Researcher: A phenylalanine stands out on this target, a cytochrome c from Kordiimonadales, with a mostly helical minibinder modelled against it.

The target sequence is MKAEKKNSILKYTAALGAVSASLYLLSYYEAQTLPDMTLHPQNPDLVQRGQVLYSQYCAGCHGDNLEGQPGWQEKKALERRRAPPLDATGKAWRHSDKSLFIMTKFGVHALEGMGTLNSDMPAFEDTLKDEEIVAVLSYVESTWPKGDTDERENTSGPE

The starting binder is EEEEEEEEEKAKKILKKELKEAFEELLEEYKNFKKYKRSYARARARRKNGKGGKKRAKAYLQYLQAAEKFQIAALKFAIVLAAYLIVELA

Predicted starting complex, target first:
Amino acid sequence: MKAEKKNSILKYTAALGAVSASLYLLSYYEAQTLPDMTLHPQNPDLVQRGQVLYSQYCAGCHGDNLEGQPGWQEKKALERRRAPPLDATGKAWRHSDKSLFIMTKFGVHALEGMGTLNSDMPAFEDTLKDEEIVAVLSYVESTWPKGDTDERENTSGPE
Amino acid sequence: EEEEEEEEEKAKKILKKELKEAFEELLEEYKNFKKYKRSYARARARRKNGKGGKKRAKAYLQYLQAAEKFQIAALKFAIVLAAYLIVELA
Repeated sequence: MKAEKKNSILKYTAALGAVSASLYLLSYYEAQTLPDMTLHPQNPDLVQRGQVLYSQYCAGCHGDNLEGQPGWQEKKALERRRAPPLDATGKAWRHSDKSLFIMTKFGVHALEGMGTLNSDMPAFEDTLKDEEIVAVLSYVESTWPKGDTDERENTSGPE
Repeated sequence: EEEEEEEEEKAKKILKKELKEAFEELLEEYKNFKKYKRSYARARARRKNGKGGKKRAKAYLQYLQAAEKFQIAALKFAIVLAAYLIVELA
């Protein structure tokens, strides 16, 4: 009677454990394939990978030195906007990591307020994996002057 | 000794209730994860001339959040199950 009841409990908990282990492994596998959108400009392996990807997919428009195209500041949207610099002389550093990721993956028009921009920049959702987008953007951020970052932190002040 | 057995039985009842709740939460979050994963897949498949990036971005963010919640629920359940087994089989 007691041994029979204990065997039944063990069978039910073993079955429950097997199901939960399968669901845990599935959840772990999915988590491994979904990077957070935080950029890591201080991670040298990621930045190196990002530099290679930048050269392959971005430099043709944004320049090998992130300098953008001549005339990018012209405000007349008569046709299309030229690729802006991605270094500190441009405006990319003003966007959050999340905004940069969304714009790169789904296109500049995926952000609110960008709907009227006439841009040839493609959405990279079918070209680059999520972790590759993070790598490219981490490389771009790694080229921004440290002084700007330190200055931003100092002026923000703790609250 | 009689108080000790009463406390152990109370602990077993509490853990059994928590195990049920954690399992129900895990199944609910798995269902939500599958729902939002499928929703994002549909948003991608309906892509038209590069339009609809706002919708795909929203669906993608919902999918990411659901995946995180699913993983948290799976971990919580594993912890509660381990605690239940320690008490029940000891």

What surrounds that ring?

Modeller: Target F106 lies in a helix near I102 and K105, with acidic E125 and D126 in a nearby loop. The site also includes E30 and a largely nonpolar helical stretch from I9 to S27. All structures and binding effects here are computed, not observed.

Researcher: Do the binder substitutions L19->S, A57->S and F70->I weaken binding?

Modeller: No, predicted binding looks about the same. Position 19, in the first helix, has no lasting contact either way. In the second helix, S57 keeps target F106 but loses I102, and the smaller I70 keeps L23 and S27 but loses L26. New contacts elsewhere may compensate. The parent sequence stays.

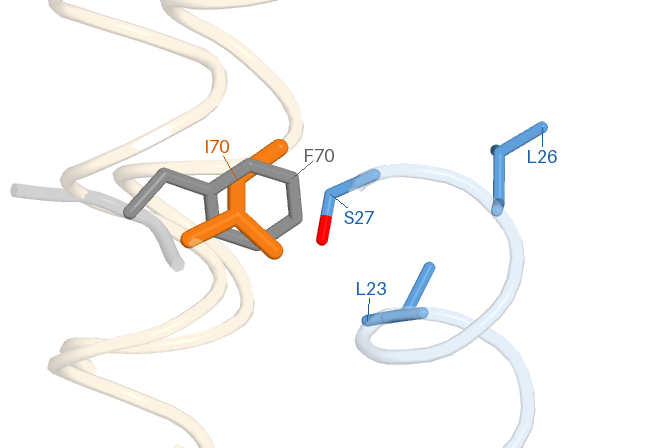
F70->I beside target L23, L26 and S27, with the old side chain gray, the new one orange and target residues blue. The close-ups each come from a single predicted structure, whose polar contacts are dashed; the text goes by what most predictions agree on, which may be fewer bonds.

Researcher: What happens to binding in the mutant with G53->Q and A67->V, both in the second helix?

Modeller: It is predicted to rise sharply. Glycine only grazes target F106 and A110, whereas glutamine lies against both and H109. Valine extends alanine's faint touch on L34 into contact with E30, A31 and L34. Both plausibly fill empty space, though their shares can't be separated. This becomes the parent sequence.

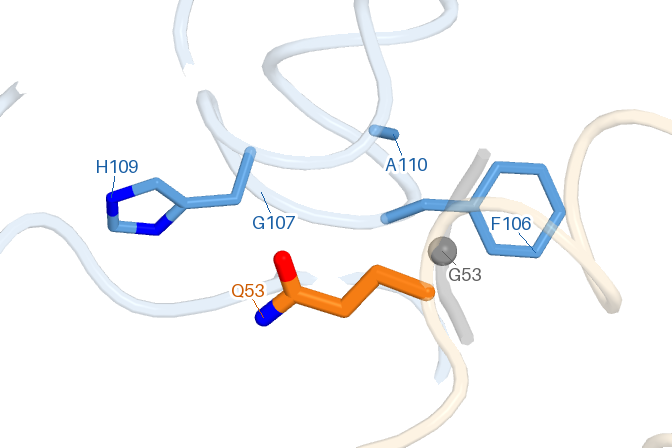
G53->Q beside target F106, G107, H109 and A110.

Researcher: Do Y60->F and A78->L, in the same helix, improve complementarity with the target?

Modeller: Yes, predicted binding improves. Without its hydroxyl, binder residue 60 loses a hydrogen bond to target D130, but keeps F101, K105 and F106 and adds P35 and I102, mostly nonpolar neighbours suited to a plain ring. L78 reaches S20 and Y24, where alanine had no steady contact. Both substitutions carry forward.

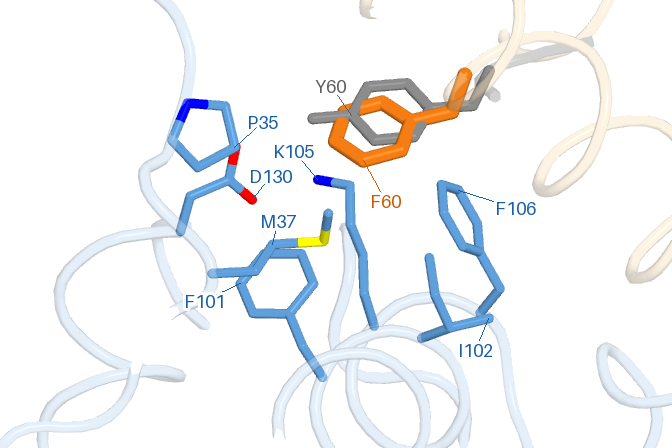
Y60->F among target P35, F101, I102, K105, F106 and D130.

Researcher: Give a verdict on R46->K, Q71->K and E88->A: tighter, looser or the same?

Modeller: About the same, as modelled. Binder position 46, in the first helix, has no stable contact with either side chain. In the second, K71 meets target Y24 and S27 just as glutamine does. A88 gives up I9, while the binder's L89 backbone gains a hydrogen bond to K6. None is kept.

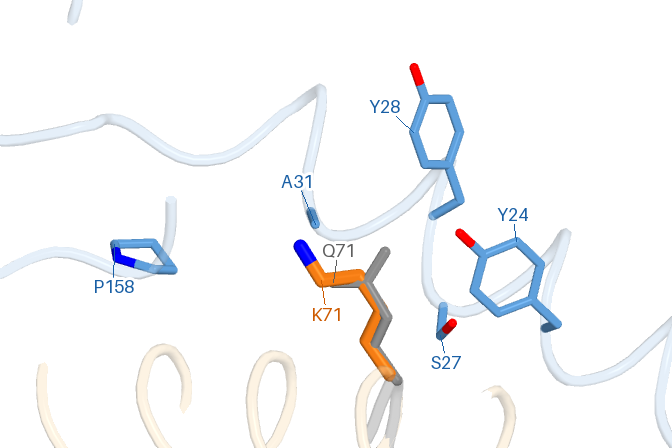
Q71->K near target Y24, S27, Y28 and A31.

Researcher: Do F23->M, in the first helix, and Q53->M weaken binding?

Modeller: No, predicted binding looks essentially unaffected. M23 merely brushes target L16, where the ring rests against L16 and V19. M53 covers the same stretch from F106 to A110 as glutamine, without its hydrogen bonds to the H109 and A110 backbone, so those bonds seem dispensable. The parent sequence stands.

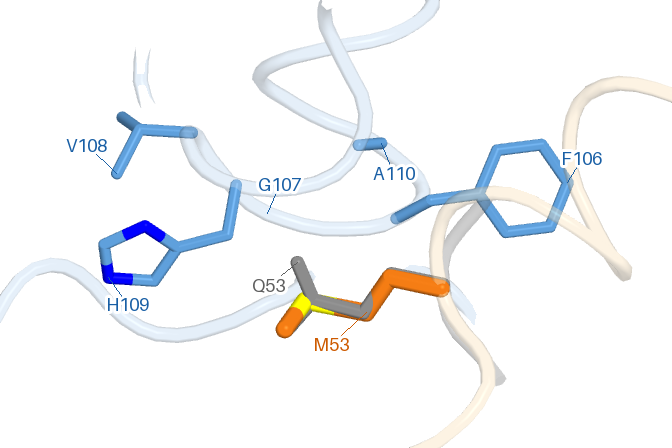
Q53->M beside target F106, G107, H109 and A110.

Researcher: What happens to binding with F33->M and R44->M, both in the first helix?

Modeller: It is predicted to fall steeply. Binder F33 lies against target E30 and R44 forms a salt bridge with D126, while neither methionine holds a contact. Binder Y40 also leaves F106. Losing both the ring and the charge probably loosens this helix, and the mutant is dropped.

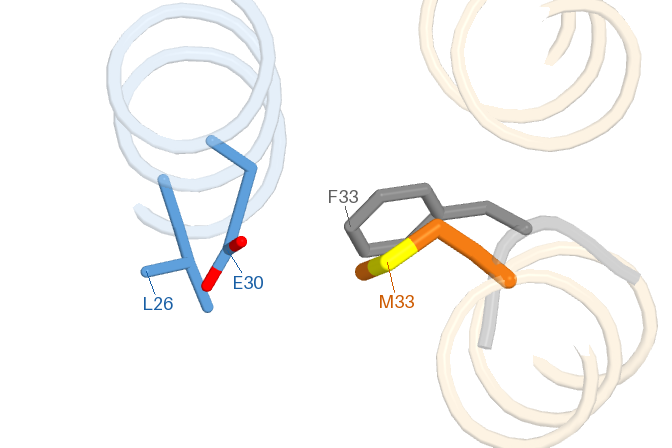
F33->M near target L26 and E30.

Researcher: Do R44->Q and F60->L improve the fit?

Modeller: No, predicted binding worsens. Neutral Q44 loses the salt bridge to target D126. L60 keeps P35 and F106 and reaches M37, but loses F101, I102 and K105, suggesting that leucine covers this patch less well than a flat ring. Either loss could be responsible, and neither substitution is kept.

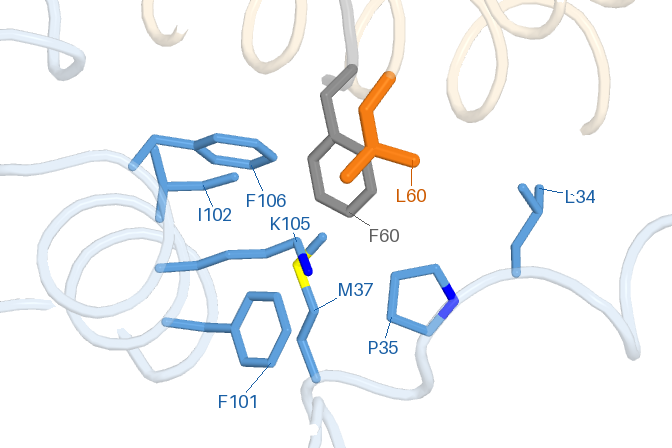
F60->L among target P35, M37, F101, I102, K105 and F106.

Researcher: What is the verdict on K54->H and V67->K, in the second helix?

Modeller: Much looser, by prediction. H54 trades lysine's salt bridge with target E112 for a hydrogen bond to the A110 backbone. K67 loses valine's hold on E30, A31 and L34, and forms no salt bridge with E30. A long, charged side chain may simply not suit that spot. The parent sequence stays.

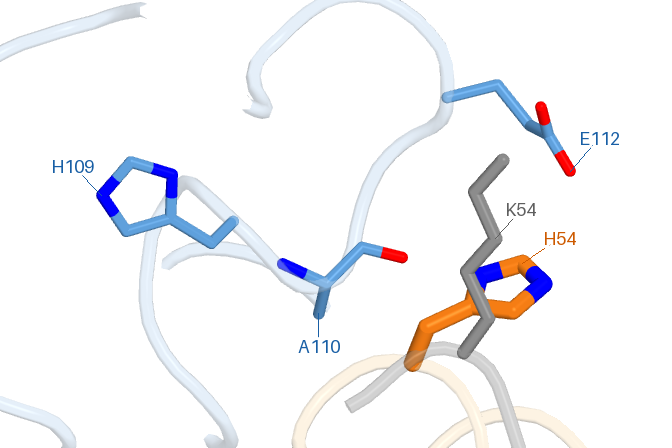
K54->H near target H109, A110 and E112, with the old binder laid onto the new pose.

Researcher: Do F60->K and L89->F weaken binding?

Modeller: Yes, the predicted loss is large. K60 retains only target F106 from the ring's patch and brings a positive charge close to K105. The bridge from binder R44 to D126 also disappears. F89, at the second helix's end, touches K6 and L10 as leucine does, so position 60 is the likelier cause. Both are discarded.

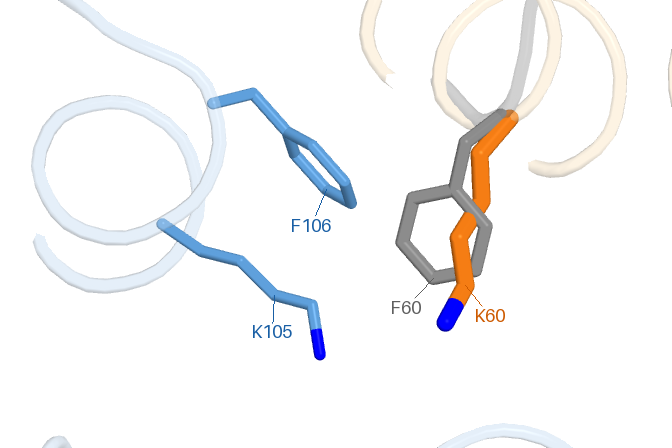
F60->K beside target K105 and F106, with the old binder laid onto the new pose.

Researcher: What happens to binding with L26->I, in the first helix, and L78->V?

Modeller: It likely goes down in the prediction. I26 keeps target L23 but loses S20, and the shorter V78 loses both S20 and Y24. Both new side chains branch close to the backbone and seem to lack leucine's reach here. The leucines stay.

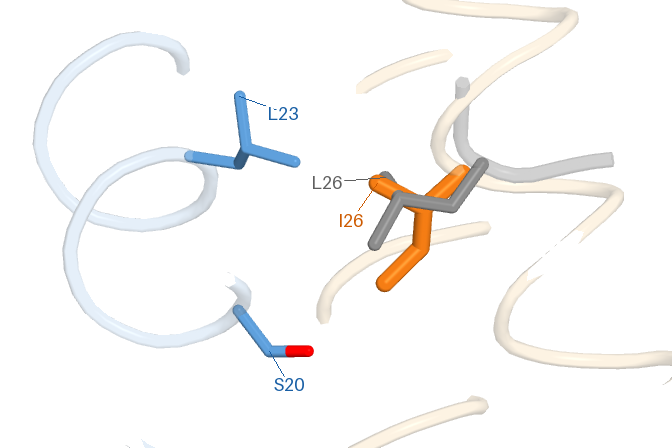
L26->I beside target S20 and L23.

Researcher: Do Q53->G and Y63->H, in the second helix, improve complementarity?

Modeller: No, computed binding is about unchanged. G53 gives up glutamine's hydrogen bonds and only skims target F106 and A110. H63 loses tyrosine's hydrogen bond to E30 and hardly reaches L34. The contacts don't explain this tolerance, but it hints that V67 mattered more than Q53 in their joint gain. The parent sequence holds.

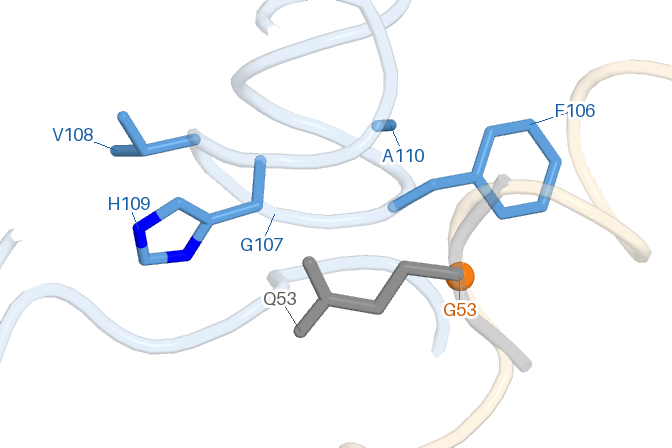
Q53->G beside target F106, G107, H109 and A110.

Researcher: And Q53->F with Q71->T: tighter, looser or the same?

Modeller: Far looser is the prediction, and the mutant has no reliable pose to read contacts from. In the parent sequence, Q53 lies along target F106 to A110, and Q71 against Y24 and S27. Position 53 tolerates glycine and methionine, so a rigid ring may crowd it, but threonine could equally be at fault. Neither is kept.

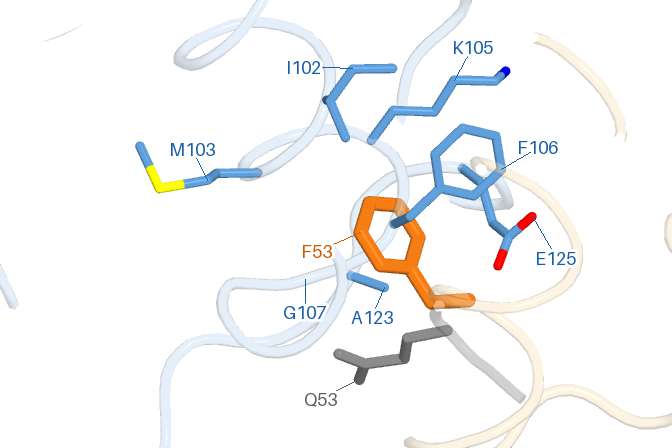
Q53->F near target F106, G107 and E125, with the mutant laid onto the earlier design's pose.

Researcher: Do Q71->K, F77->S and Y84->I, all in the second helix, weaken binding?

Modeller: No, they are predicted to strengthen it. K71 keeps target Y24 and S27. S77 only grazes S20, where the ring met L16 and S20, and I84 has less contact with T13 than tyrosine. Meanwhile, binder L19 and L81 gain contact with L16, so removing bulk may let the helices settle. Q71->K appeared earlier in a neutral mutant, which points tentatively to the other two. All three enter the parent sequence.

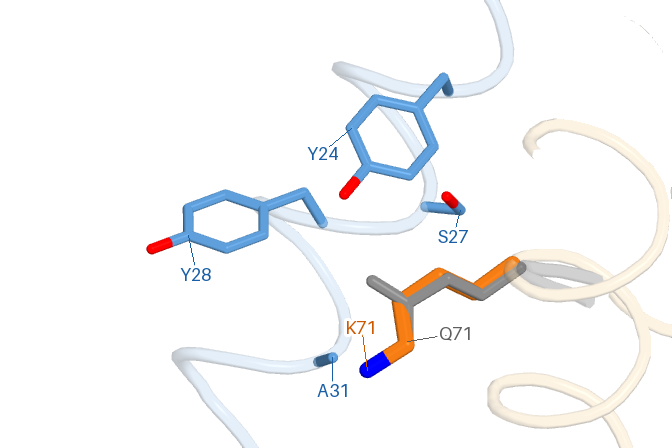
Q71->K near target Y24, S27, Y28 and A31.

Researcher: What happens to binding in the F33->Y, K54->L mutant?

Modeller: It is expected to stay put. Y33 keeps a ring against target E30 and adds a hydrogen bond. L54 still touches E112 but cannot form a salt bridge. Binder K58 takes over that pairing, which may cushion the loss. Neither substitution carries forward.

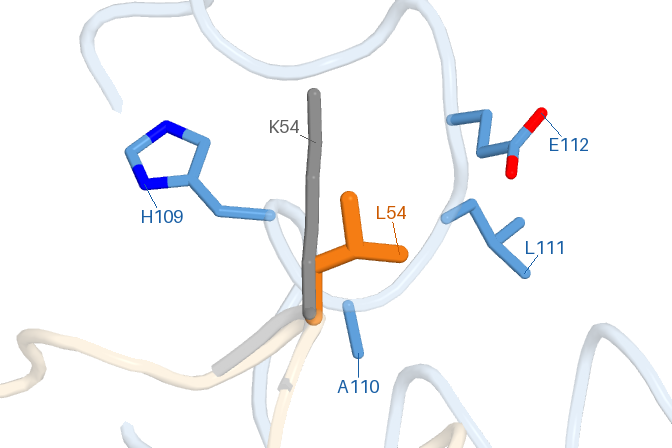
K54->L near target H109, A110, L111 and E112.

Researcher: Do N49->S, in the loop between the helices, and S77->F improve the fit?

Modeller: No, predicted binding worsens. Position 49 has no steady contact in either form. The restored F77 presses on target S20, but binder L19 loses L16, and F23 loses L16 and V19. This supports the inference that a ring at 77 holds the first helix away from the target. The parent sequence keeps N49 and S77.

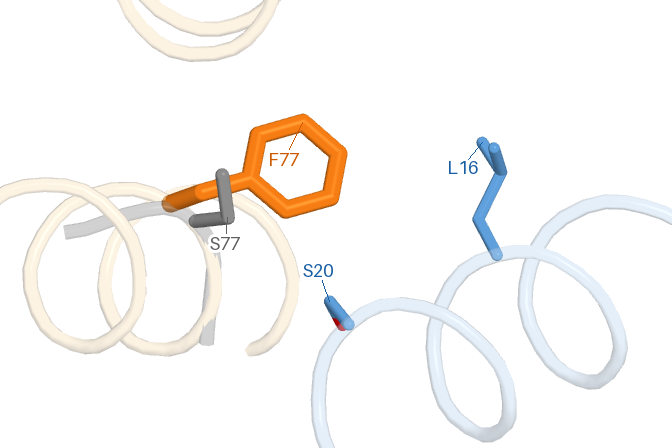
S77->F beside target L16 and S20.

Researcher: What is the verdict on R56->H, L61->Y and E88->H, along the second helix?

Modeller: Much looser, as modelled. H56 stays on target F106 but replaces the E125 salt bridge with a hydrogen bond. The bulkier Y61 keeps I102 and trades K98 for P158, while H88 settles against I9. Binder Y40 and Q53 both lose F106, so disturbance around that ring may explain the drop. The mutant is set aside.

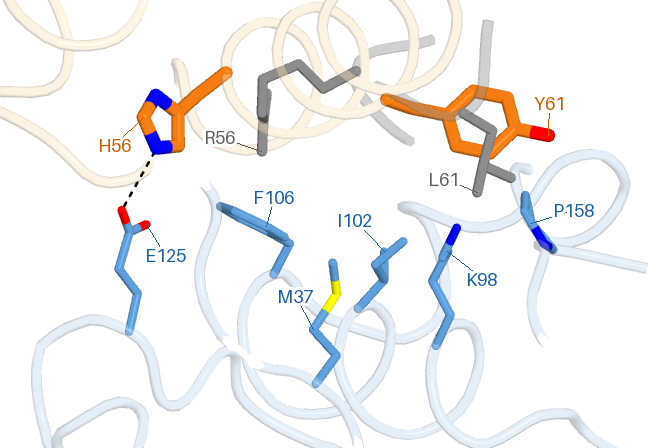
L61->Y and R56->H among target K98, I102, F106, E125 and P158.

Researcher: Do R56->K, L64->I and E88->A, in that same helix, weaken binding?

Modeller: No, predicted binding looks unaffected. K56 preserves both the contact with target F106 and the salt bridge to E125, suggesting that either long, positive side chain serves. I64 meets L34 as leucine does, and position 88 is marginal either way. The parent sequence stays.

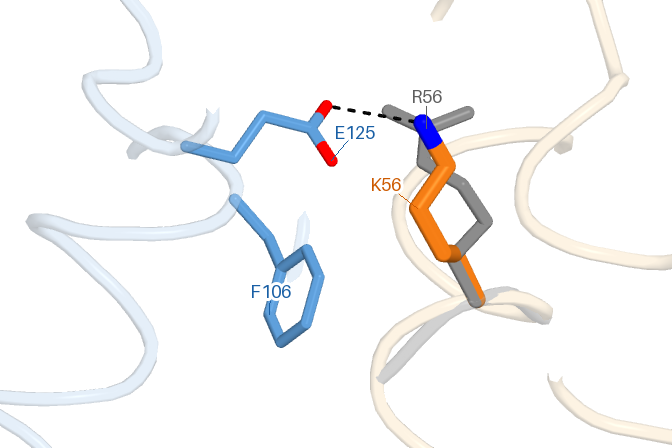
R56->K beside target F106 and E125.

Researcher: Which design is best overall?

Modeller: The one carrying G53->Q, Y60->F, A67->V, Q71->K, F77->S, A78->L and Y84->I. It is predicted to bind far better than the start, with a confidently modelled interface.

Its sequence is EEEEEEEEEKAKKILKKELKEAFEELLEEYKNFKKYKRSYARARARRKNGKGQKKRAKAFLQYLQAVEKFKIAALKSLIVLAAILIVELA

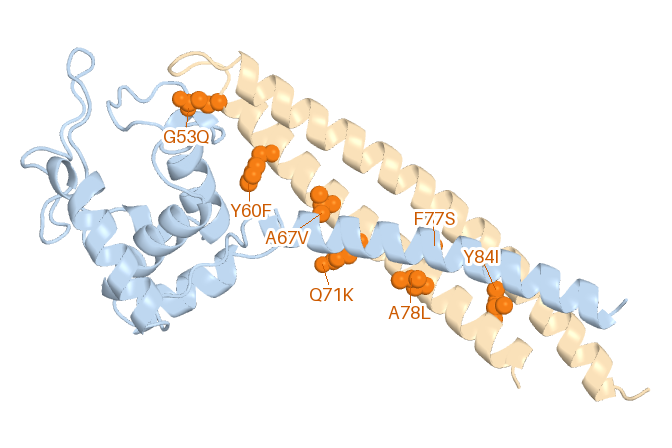
The whole final complex, with the target pale blue, the binder pale orange and side chains that differ from the start as orange spheres.

Researcher: What does this target want from a binder?

Modeller: The predictions favor nonpolar coverage flanked by salt bridges, though substitutions came in groups, so each position's role is inferred. They favor phenylalanine at binder position 60 against target F101, I102 and F106, valine at 67 against A31 and L34, and leucines at 26 and 78 around S20. They also favor an aromatic ring at 33 beside E30, arginine at 44 for D126, and arginine or lysine at 56 for E125. A small residue at 77 seems to let the binder close on L16, while 88 looks permissive.

They disfavor mutants with lysine at 60 or 67, an uncharged residue at 44, valine at 78, or a ring at 77, and possibly those with a ring at 53 or 61.